# Reshaping an antibody against a plant NTF2 domain

The target is an NTF2 domain-containing protein from Spermatophyta.

Target sequence: MDPDTVAKAFVEHYYNMFDSNRAGLANLYQDASMLTFEGQKTQGSQNIVAKLTALPFHQCKHHITTVDCQPSGPAGGMLVFVSGNLQLAGEQHALKFSQMFHLMPTPQGSYYVYNDIFRLNYA

Starting antibody Fv: VH: QVQLQQSGADLVRPGASVKLSCTASGFLILIQAIHWVKQRPEQGLEWIGRISPIGDDAKYAPKFQDKATLTADTSSNTAYLQLSSLTSEDTAVYYCGRFLHNSSWGQGTTLTVSS VL: DIVMTQSQKLMSTSVGDRVSITCKASQIVSNYLAWYQQKPGQSPKPLIYLASKRYTGVPDRFTGSGSGTDFTLTINNVQSDDLADYFCLQEYSEPLTFGAGTKLELK

Predicted complex (target, then binder):
Amino acid sequence: MDPDTVAKAFVEHYYNMFDSNRAGLANLYQDASMLTFEGQKTQGSQNIVAKLTALPFHQCKHHITTVDCQPSGPAGGMLVFVSGNLQLAGEQHALKFSQMFHLMPTPQGSYYVYNDIFRLNYA
Amino acid sequence: QVQLQQSGADLVRPGASVKLSCTASGFLILIQAIHWVKQRPEQGLEWIGRISPIGDDAKYAPKFQDKATLTADTSSNTAYLQLSSLTSEDTAVYYCGRFLHNSSWGQGTTLTVSS
Amino acid sequence: DIVMTQSQKLMSTSVGDRVSITCKASQIVSNYLAWYQQKPGQSPKPLIYLASKRYTGVPDRFTGSGSGTDFTLTINNVQSDDLADYFCLQEYSEPLTFGAGTKLELK
Repeated sequence: MDPDTVAKAFVEHYYNMFDSNRAGLANLYQDASMLTFEGQKTQGSQNIVAKLTALPFHQCKHHITTVDCQPSGPAGGMLVFVSGNLQLAGEQHALKFSQMFHLMPTPQGSYYVYNDIFRLNYA
Repeated sequence: QVQLQQSGADLVRPGASVKLSCTASGFLILIQAIHWVKQRPEQGLEWIGRISPIGDDAKYAPKFQDKATLTADTSSNTAYLQLSSLTSEDTAVYYCGRFLHNSSWGQGTTLTVSS
Repeated sequence: DIVMTQSQKLMSTSVGDRVSITCKASQIVSNYLAWYQQKPGQSPKPLIYLASKRYTGVPDRFTGSGSGTDFTLTINNVQSDDLADYFCLQEYSEPLTFGAGTKLELK
């Protein structure tokens, strides 16, 4: 299966889970994972999900505009870059965002989010 | 709510083939590999192999290389274990599962090979 | 293949005791060692991953220790609900391999 197909499937799953059952995102992160959200760094699956569930996004919908994917080197990692719009309940205008995921393989043949960088795009 | 739902118990004759299924919910098998394990009371737990999320890349324990075939259907989020040329030694409970940080096991499928 | 040896097949204990179950790998597996609990008729229940980390919902009376080749699962203040089979799994190298198990029963 080609990288672009994998990236699109991952992105669809991630944001469906984020928008419907954010606590379920813990399955995608590990202790070594790091999230940078608007410049604020958080490490570890439990801390990352706690950060995400505490955001003032109690009802939101991500609408994906673009998904790009590249290999991240010889270790089998994947960089996934997303741009789109984040619609919050009760807000007239959607927020533009970008997010980078660095997926890394495990020795057991799975993938997890090793790095995660989220930015709202104000310009 | 992560769940791995396995197909029901099966009774088959020696020499036949069988295909066991494992349907995942709460995660994508494209991203997280599905492992298969055989359990017999006298032989304990034996790792059969796993199917990798990207492509049709399956790995097998040497003992099962000529016995087992692992496949997956990513559109239905379902993994399959096919066992061929069945003998009484294949009578066991078969589990599918995820390992390491995200350990989840299916309920098991009992296979009985009897003449 | 990496052989996982659990030298004690059966251990007798009493409620409130401290029990240590050992697992030895024939080769270094770093900290890629997991512990599972299994009761009759049930799927294995995950306890410990990466030698010492508890899965969510596992009581803190279960502790894992060790690295390299020698690993221990310790159960403090054994409860009647802890009577089960316990086995290790190395996740370092394929083929993945399990210990033969240690059965914990009441005296």

Every structure and outcome here is a computed prediction, with no measured affinity behind it.

## Round 1: H:I31Q

We begin with H:I31Q, and the variant ranks lower than the starting design. H: and L: mark the antibody's heavy and light chains, each numbered sequentially, and residues without a prefix are the target's.

H:Ile31, in CDR-H1, rests against Phe10 and forms a backbone-to-backbone hydrogen bond with Tyr111. With glutamine, the complex cannot be placed reliably. A polar amide is probably a poor fit for this aromatic patch. The starting design remains our template, the leading design on which each round builds.

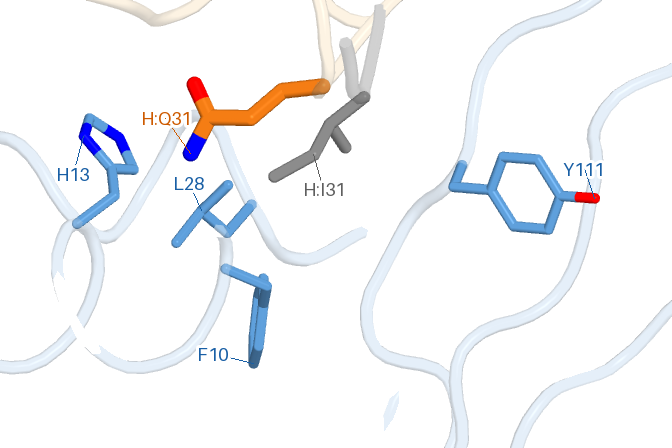
H:I31Q is laid onto the earlier pose near Phe10, His13, Leu28 and Tyr111, with the old side chain gray, the new one orange and target residues blue. The close-ups each come from a single predicted structure, whose polar contacts are dashed; the discussion ignores those that don't recur across predictions.

## Round 2: H:S52T

H:S52T makes the modelled interaction weaker. H:Ser52, in CDR-H2, only grazes Gly109, and the threonine variant yields no trustworthy arrangement. So light a contact explains little, though there may be no room for an extra methyl group. We keep serine.

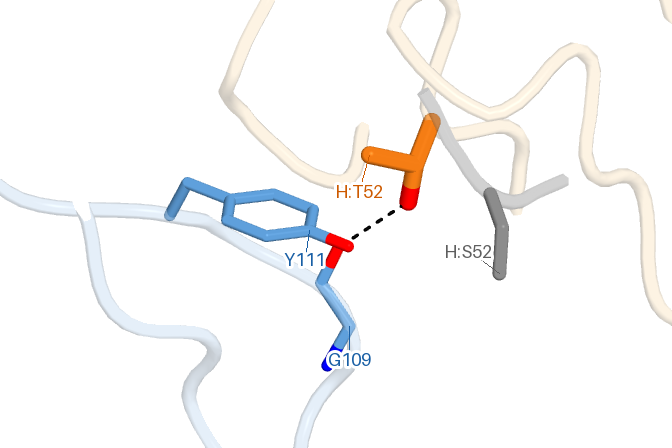
H:S52T is shown with Gly109 and Tyr111.

## Round 3: H:I31L

With H:I31L, the design ranks higher. Leucine preserves the backbone hydrogen bond to Tyr111 and now leans on that residue instead of Phe10. Elsewhere, H:Ile54 gains a backbone hydrogen bond with Met1, while H:Gln32 lets go of Asn27 and Ser110, and H:His101 loses its hydrogen bond to Gln30.

This mixed exchange does not clearly explain the gain. Set beside glutamine, however, leucine suggests that the site prefers a hydrophobic side chain. The variant becomes the template.

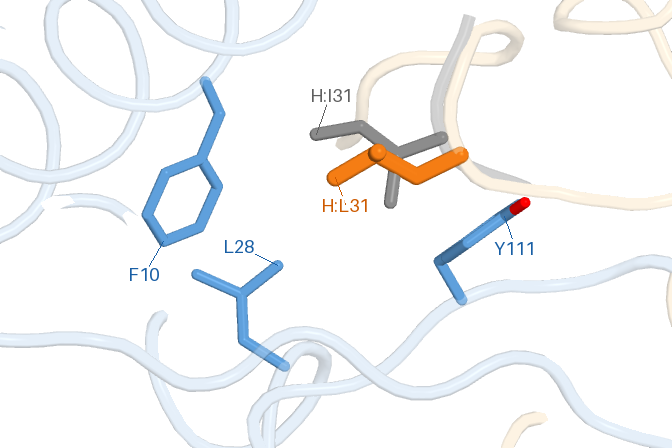
H:I31L is shown with Phe10, Leu28 and Tyr111.

## Round 4: L:K53R

L:K53R leaves the ranking essentially unchanged. This CDR-L2 position forms a salt bridge with Asp31 as either lysine or arginine, so the positive charge seems to matter more than the group carrying it. The template keeps lysine.

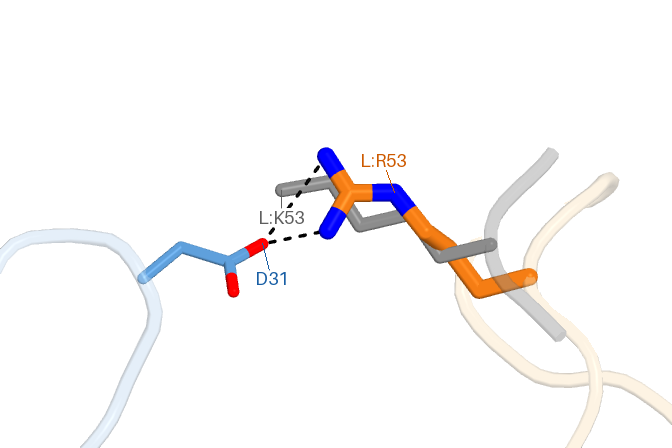
L:K53R is shown with Asp31.

## Round 5: H:L100G

The modelled interaction gets stronger with H:L100G. Both leucine and glycine merely brush Gln108 from this spot in CDR-H3, so we look to the surroundings. H:His35 now lies against Gln108 and hydrogen-bonds to its backbone, and L:Tyr32 meets Pro107. H:Ser52 loses its packing with Gly109, and H:Ile54 its bond to Met1.

Removing the side chain may give the target's Pro107–Gln108 loop room to settle between the antibody chains. Glycine is carried forward.

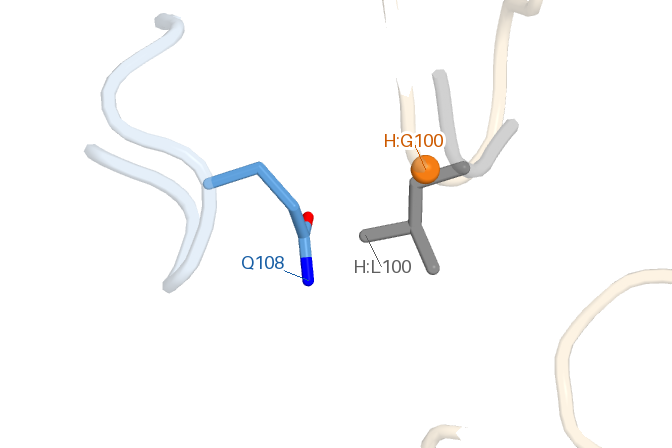
H:L100G is shown with Gln108.

## Round 6: H:H101Q

Next door, H:H101Q ranks higher than the template. Histidine simply sits against Gln30. Glutamine keeps that contact and adds hydrogen bonds to Gln30 and the backbone of Asp31. Its flexible amide can both donate and accept, which plausibly suits this polar loop.

CDR-H1 adjusts too: H:Gly26 and H:Phe27 engage Asn27, H:Gln32 bonds to the Tyr111 backbone, and H:Leu30 leaves Met1. We adopt the glutamine.

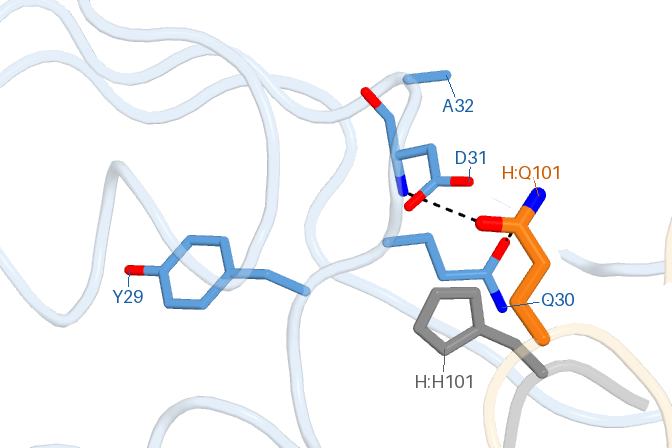
H:H101Q is shown with Tyr29, Gln30, Asp31 and Ala32.

## Round 7: H:L28I

H:L28I ranks about level with the template. Either side chain lies against His13 on the target's first helix, which appears indifferent to where this hydrocarbon branches. Leucine stays.

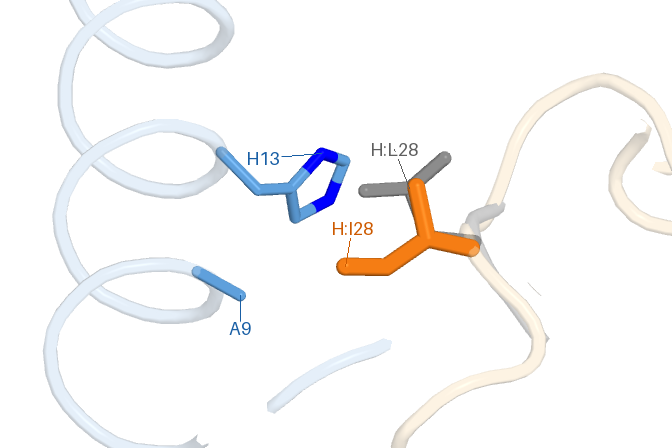
H:L28I is shown with Ala9 and His13.

## Round 8: H:L30M/H:A33Q/H:S52Q/H:Q101H

Together, H:L30M/H:A33Q/H:S52Q/H:Q101H rank far lower. In the template, H:Leu30 touches Ala9, H:Ala33 sits against Gly109 with its backbone bonded to Ser110, and H:Ser52 bonds to the Gly109 backbone. H:Gln101 holds Gln30 and Asp31.

The variant has no dependable binding geometry. The glutamines may crowd the strand at Gly109, and histidine undoes the previous gain at H:101, but we cannot apportion the damage. None of these is kept.

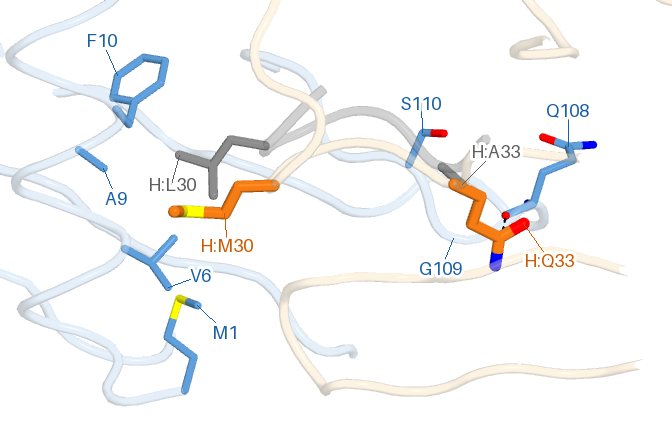
H:A33Q and H:L30M are shown with Met1, Val6, Ala9, Phe10 and Gln108 through Ser110.

## Round 9: H:L28V/H:L31R/H:I54T/L:Y32L

The modelled interaction becomes much weaker under H:L28V/H:L31R/H:I54T/L:Y32L. The original residues meet His13 (H:Leu28), Phe10 and Tyr111 (H:Leu31), Met1, Val6 and Tyr111 (H:Ile54), and Pro107 (L:Tyr32). Afterwards, the antibody's position is too uncertain to read contacts.

Arginine and threonine bring charge and polarity to a hydrophobic patch, a plausible cause, though neither is tested alone. The template stands.

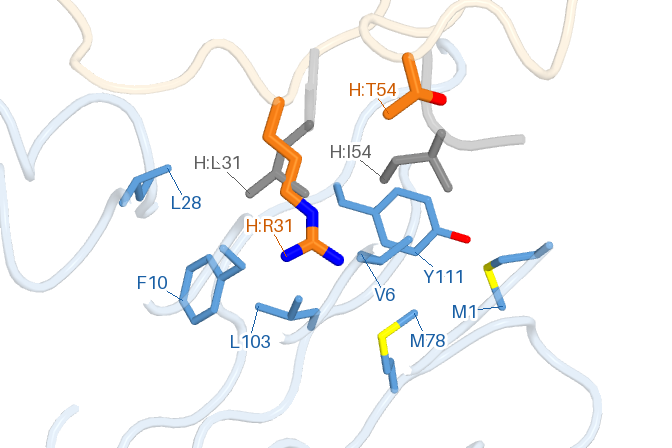
H:L31R and H:I54T are laid onto the earlier pose near Met1, Val6, Phe10, Leu28, Met78, Leu103 and Tyr111.

## Round 10: H:H35N

H:H35N lowers the ranking. Histidine lies against Gln108 and bonds to its backbone, whereas asparagine makes no lasting contact with the target. The smaller residue presumably falls short.

Meanwhile H:Gly26 and H:Phe27 release Asn27, H:Leu30 moves from Ala9 to Met1 and Val6, and H:Gln101 gains a hydrogen bond to Asp31. These additions evidently do not compensate, so we retain histidine.

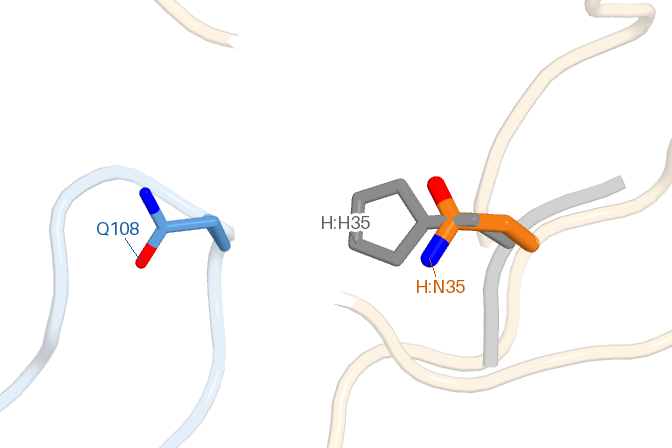
H:H35N is shown with Gln108.

## Round 11: H:L28I/H:G100L

Pairing H:L28I/H:G100L sends the design far lower. The template touches His13 through H:Leu28 and skims Gln108 with H:Gly100, but this variant settles into no convincing complex.

Since H:L28I alone is neutral on this same template, suspicion falls on the restored leucine at H:100. Earlier designs accommodate that leucine, so its cost apparently depends on the surrounding residues. We discard the pair.

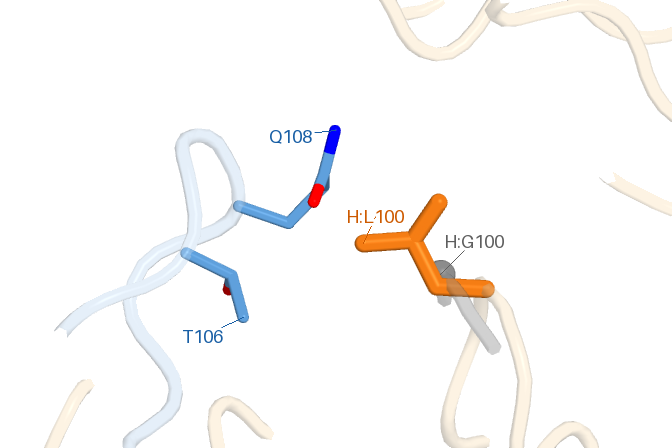
H:G100L is shown with Thr106 and Gln108.

## Round 12: H:L31I/L:Y32E

H:L31I/L:Y32E strengthens the modelled interaction. Isoleucine matches leucine's contacts with Phe10 and Tyr111, including the backbone hydrogen bond. In CDR-L1, tyrosine's packing against Pro107 gives way to a glancing approach by glutamate to Pro107 and Gln108.

H:Leu30 shifts from Ala9 to Met1 and Val6, and H:Gln32 bonds to the Asn27 backbone as H:Gly26 and H:Phe27 leave that residue. The contacts give no clear reason for the gain, and neither substitution can claim it alone. Both enter the template.

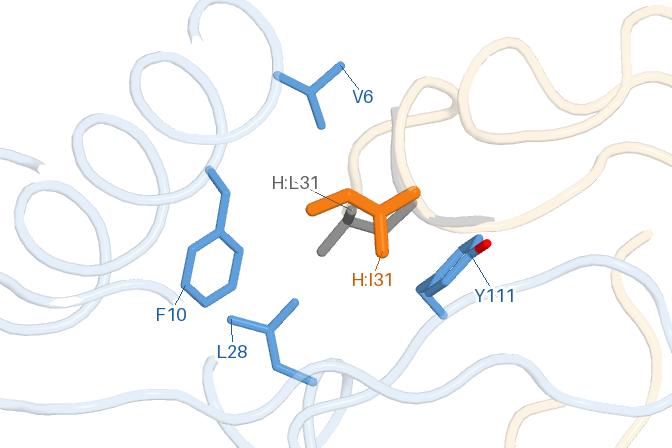
H:L31I is shown with Val6, Phe10, Leu28 and Tyr111.

## Round 13: H:A33T/H:F99V/H:N102Y/L:E94R

For H:A33T/H:F99V/H:N102Y/L:E94R, the ranking falls sharply. H:Ala33 had fitted against Gly109 and Ser110, and H:Asn102 had nestled against Asn27, bonding to its backbone. H:Phe99 and L:Glu94 were only at the fringes of Gln108 and Pro107, respectively.

No credible placement emerges for the variant. Added bulk at H:33 or H:102 could disrupt a close fit, but the cause is unresolved. The template is unchanged.

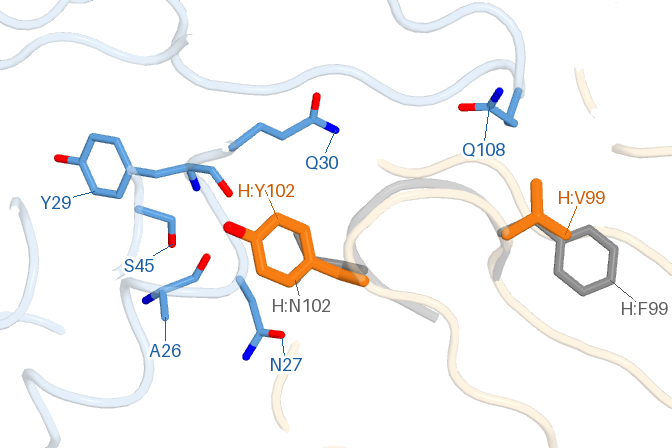
H:N102Y and H:F99V are laid onto the earlier pose near Ala26, Asn27, Tyr29, Gln30, Ser45 and Gln108.

## Round 14: H:G55L/L:K53R

The combination H:G55L/L:K53R ranks higher. Glycine at H:55 has no consistent partner, while leucine reaches Tyr111. Arginine preserves the salt bridge to Asp31, though not lysine's additional packing there.

Because L:K53R made little difference on an earlier template, the new hydrophobic cover for Tyr111 is the likelier contributor, although H:G55L is not tested alone. We carry both forward.

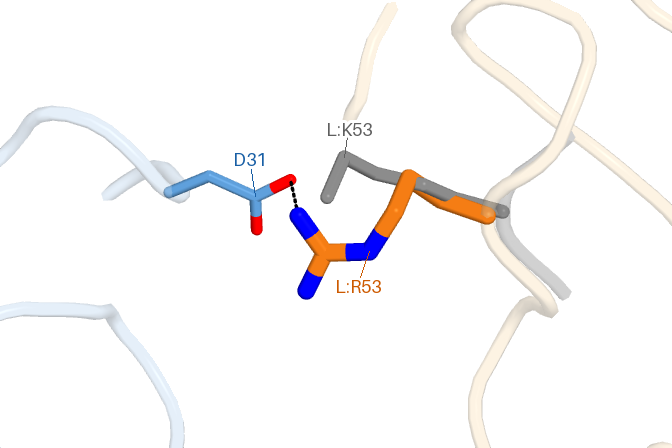
L:K53R is shown with Asp31.

## Round 15: H:I54V/H:F99A/L:Y92L/L:E94A

With H:I54V/H:F99A/L:Y92L/L:E94A, the modelled interaction grows stronger. Valine maintains isoleucine's contacts with Val6 and Tyr111, and H:Ala99 sits against Gln108, which phenylalanine only skirted. In CDR-L3, L:92 stays marginal to Pro107, and L:94 loses its faint contact there.

H:Ser52 and H:Leu55 now press against Gly109, while H:Ile31 loses Phe10. Every replacement is smaller, so the group may allow a closer approach to the target's loop and strand. All four join the template, without individual credit.

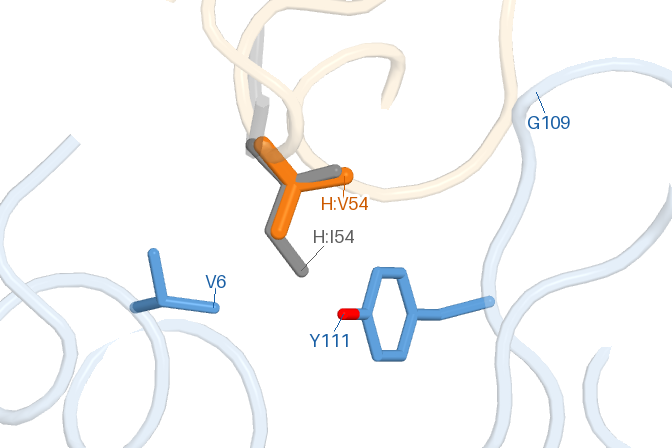
H:I54V is shown with Val6, Gly109 and Tyr111.

## Round 16: H:L28S/H:L30I

H:L28S/H:L30I ranks below the template. Serine still touches His13, but offers less nonpolar surface than leucine. At H:30, isoleucine keeps Met1 and loses Val6. Thinner hydrophobic coverage of the helix could explain the drop, through either change or both. Both leucines remain.

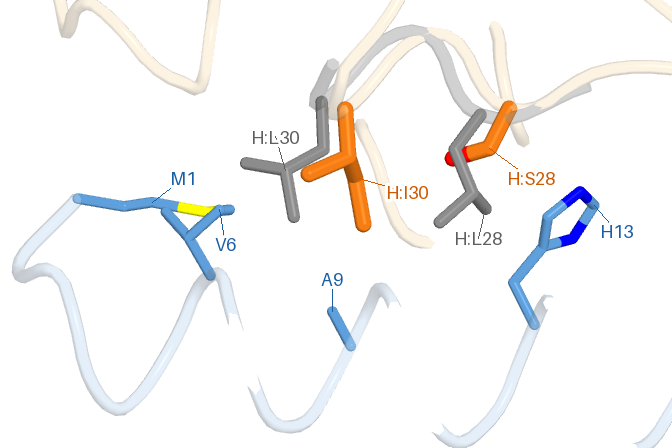
H:L30I and H:L28S are shown with Met1, Val6, Ala9 and His13.

## Round 17: H:F27Y/H:S52Y/H:D56F/L:R53M

H:F27Y/H:S52Y/H:D56F/L:R53M leaves the modelled interaction far weaker. H:Phe27 and H:Asp56 have only fleeting contacts with His13 and Met1, respectively. H:Ser52, though, fits against Gly109 and bonds to its backbone, and L:Arg53 pairs with Asp31.

The variant cannot be positioned with any assurance. Tyrosine may be too large for the serine's place, and methionine cannot form the salt bridge, but their effects are not separated. We keep the template.

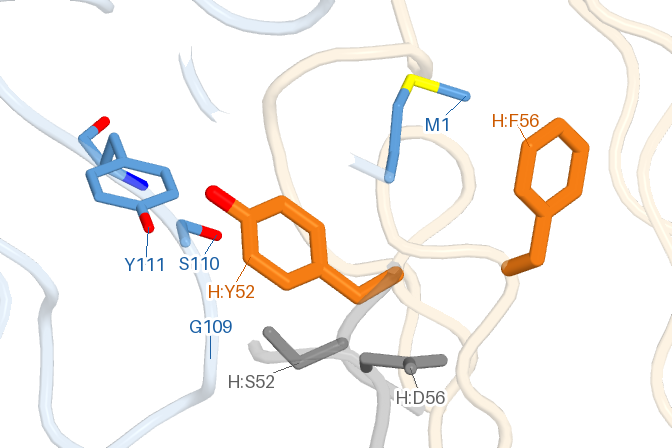
H:S52Y and H:D56F are shown with Met1, Gly109, Ser110 and Tyr111.

## The resulting design

The best design comes from round 15. It ranks far higher than the start and has a confidently predicted interface. It carries H:I54V/H:G55L/H:F99A/H:L100G/H:H101Q and L:Y32E/L:K53R/L:Y92L/L:E94A, with H:31 back at isoleucine.

Its sequence is: VH: QVQLQQSGADLVRPGASVKLSCTASGFLILIQAIHWVKQRPEQGLEWIGRISPVLDDAKYAPKFQDKATLTADTSSNTAYLQLSSLTSEDTAVYYCGRAGQNSSWGQGTTLTVSS VL: DIVMTQSQKLMSTSVGDRVSITCKASQIVSNELAWYQQKPGQSPKPLIYLASRRYTGVPDRFTGSGSGTDFTLTINNVQSDDLADYFCLQELSAPLTFGAGTKLELK

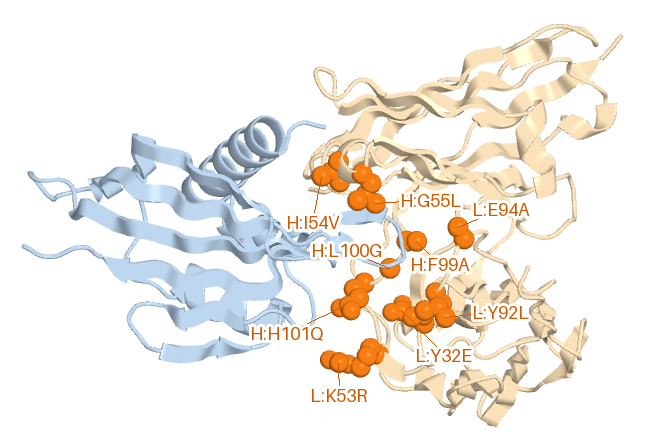
The whole final complex shows the target in pale blue, the antibody in pale orange and side chains that differ from the start as orange spheres.

## What this target wants

The predictions favor hydrophobic side chains along the first helix and around Tyr111: leucine or isoleucine at H:28 for His13, leucine at H:30 for Met1 and Val6, and aliphatic residues at H:54 and H:55. H:31 accepts isoleucine or leucine, with its backbone bonded to Tyr111.

Around Gln108 to Ser110, they favor small residues: H:Ala33, H:Ser52, H:Ala99 and H:Gly100. H:His35 anchors Gln108, which in the final model also hydrogen-bonds with L:Glu32 and the backbone of L:Glu91.

From Asn27 to Asp31, they favor polar partners. H:Gln101 spans Gln30 and Asp31, while H:Gln32, H:Arg98 and H:Asn102 bond to Asn27. Asp31 takes lysine or arginine at L:53, supported by L:Tyr49.

The predictions argue against a polar residue at H:31, enlarging H:Ser52, shortening H:His35 and restoring leucine at H:100. On less certain evidence from combined substitutions, they also discourage bulk at H:33 or H:102, polarity at H:28 or H:54, and removing the positive charge opposite Asp31.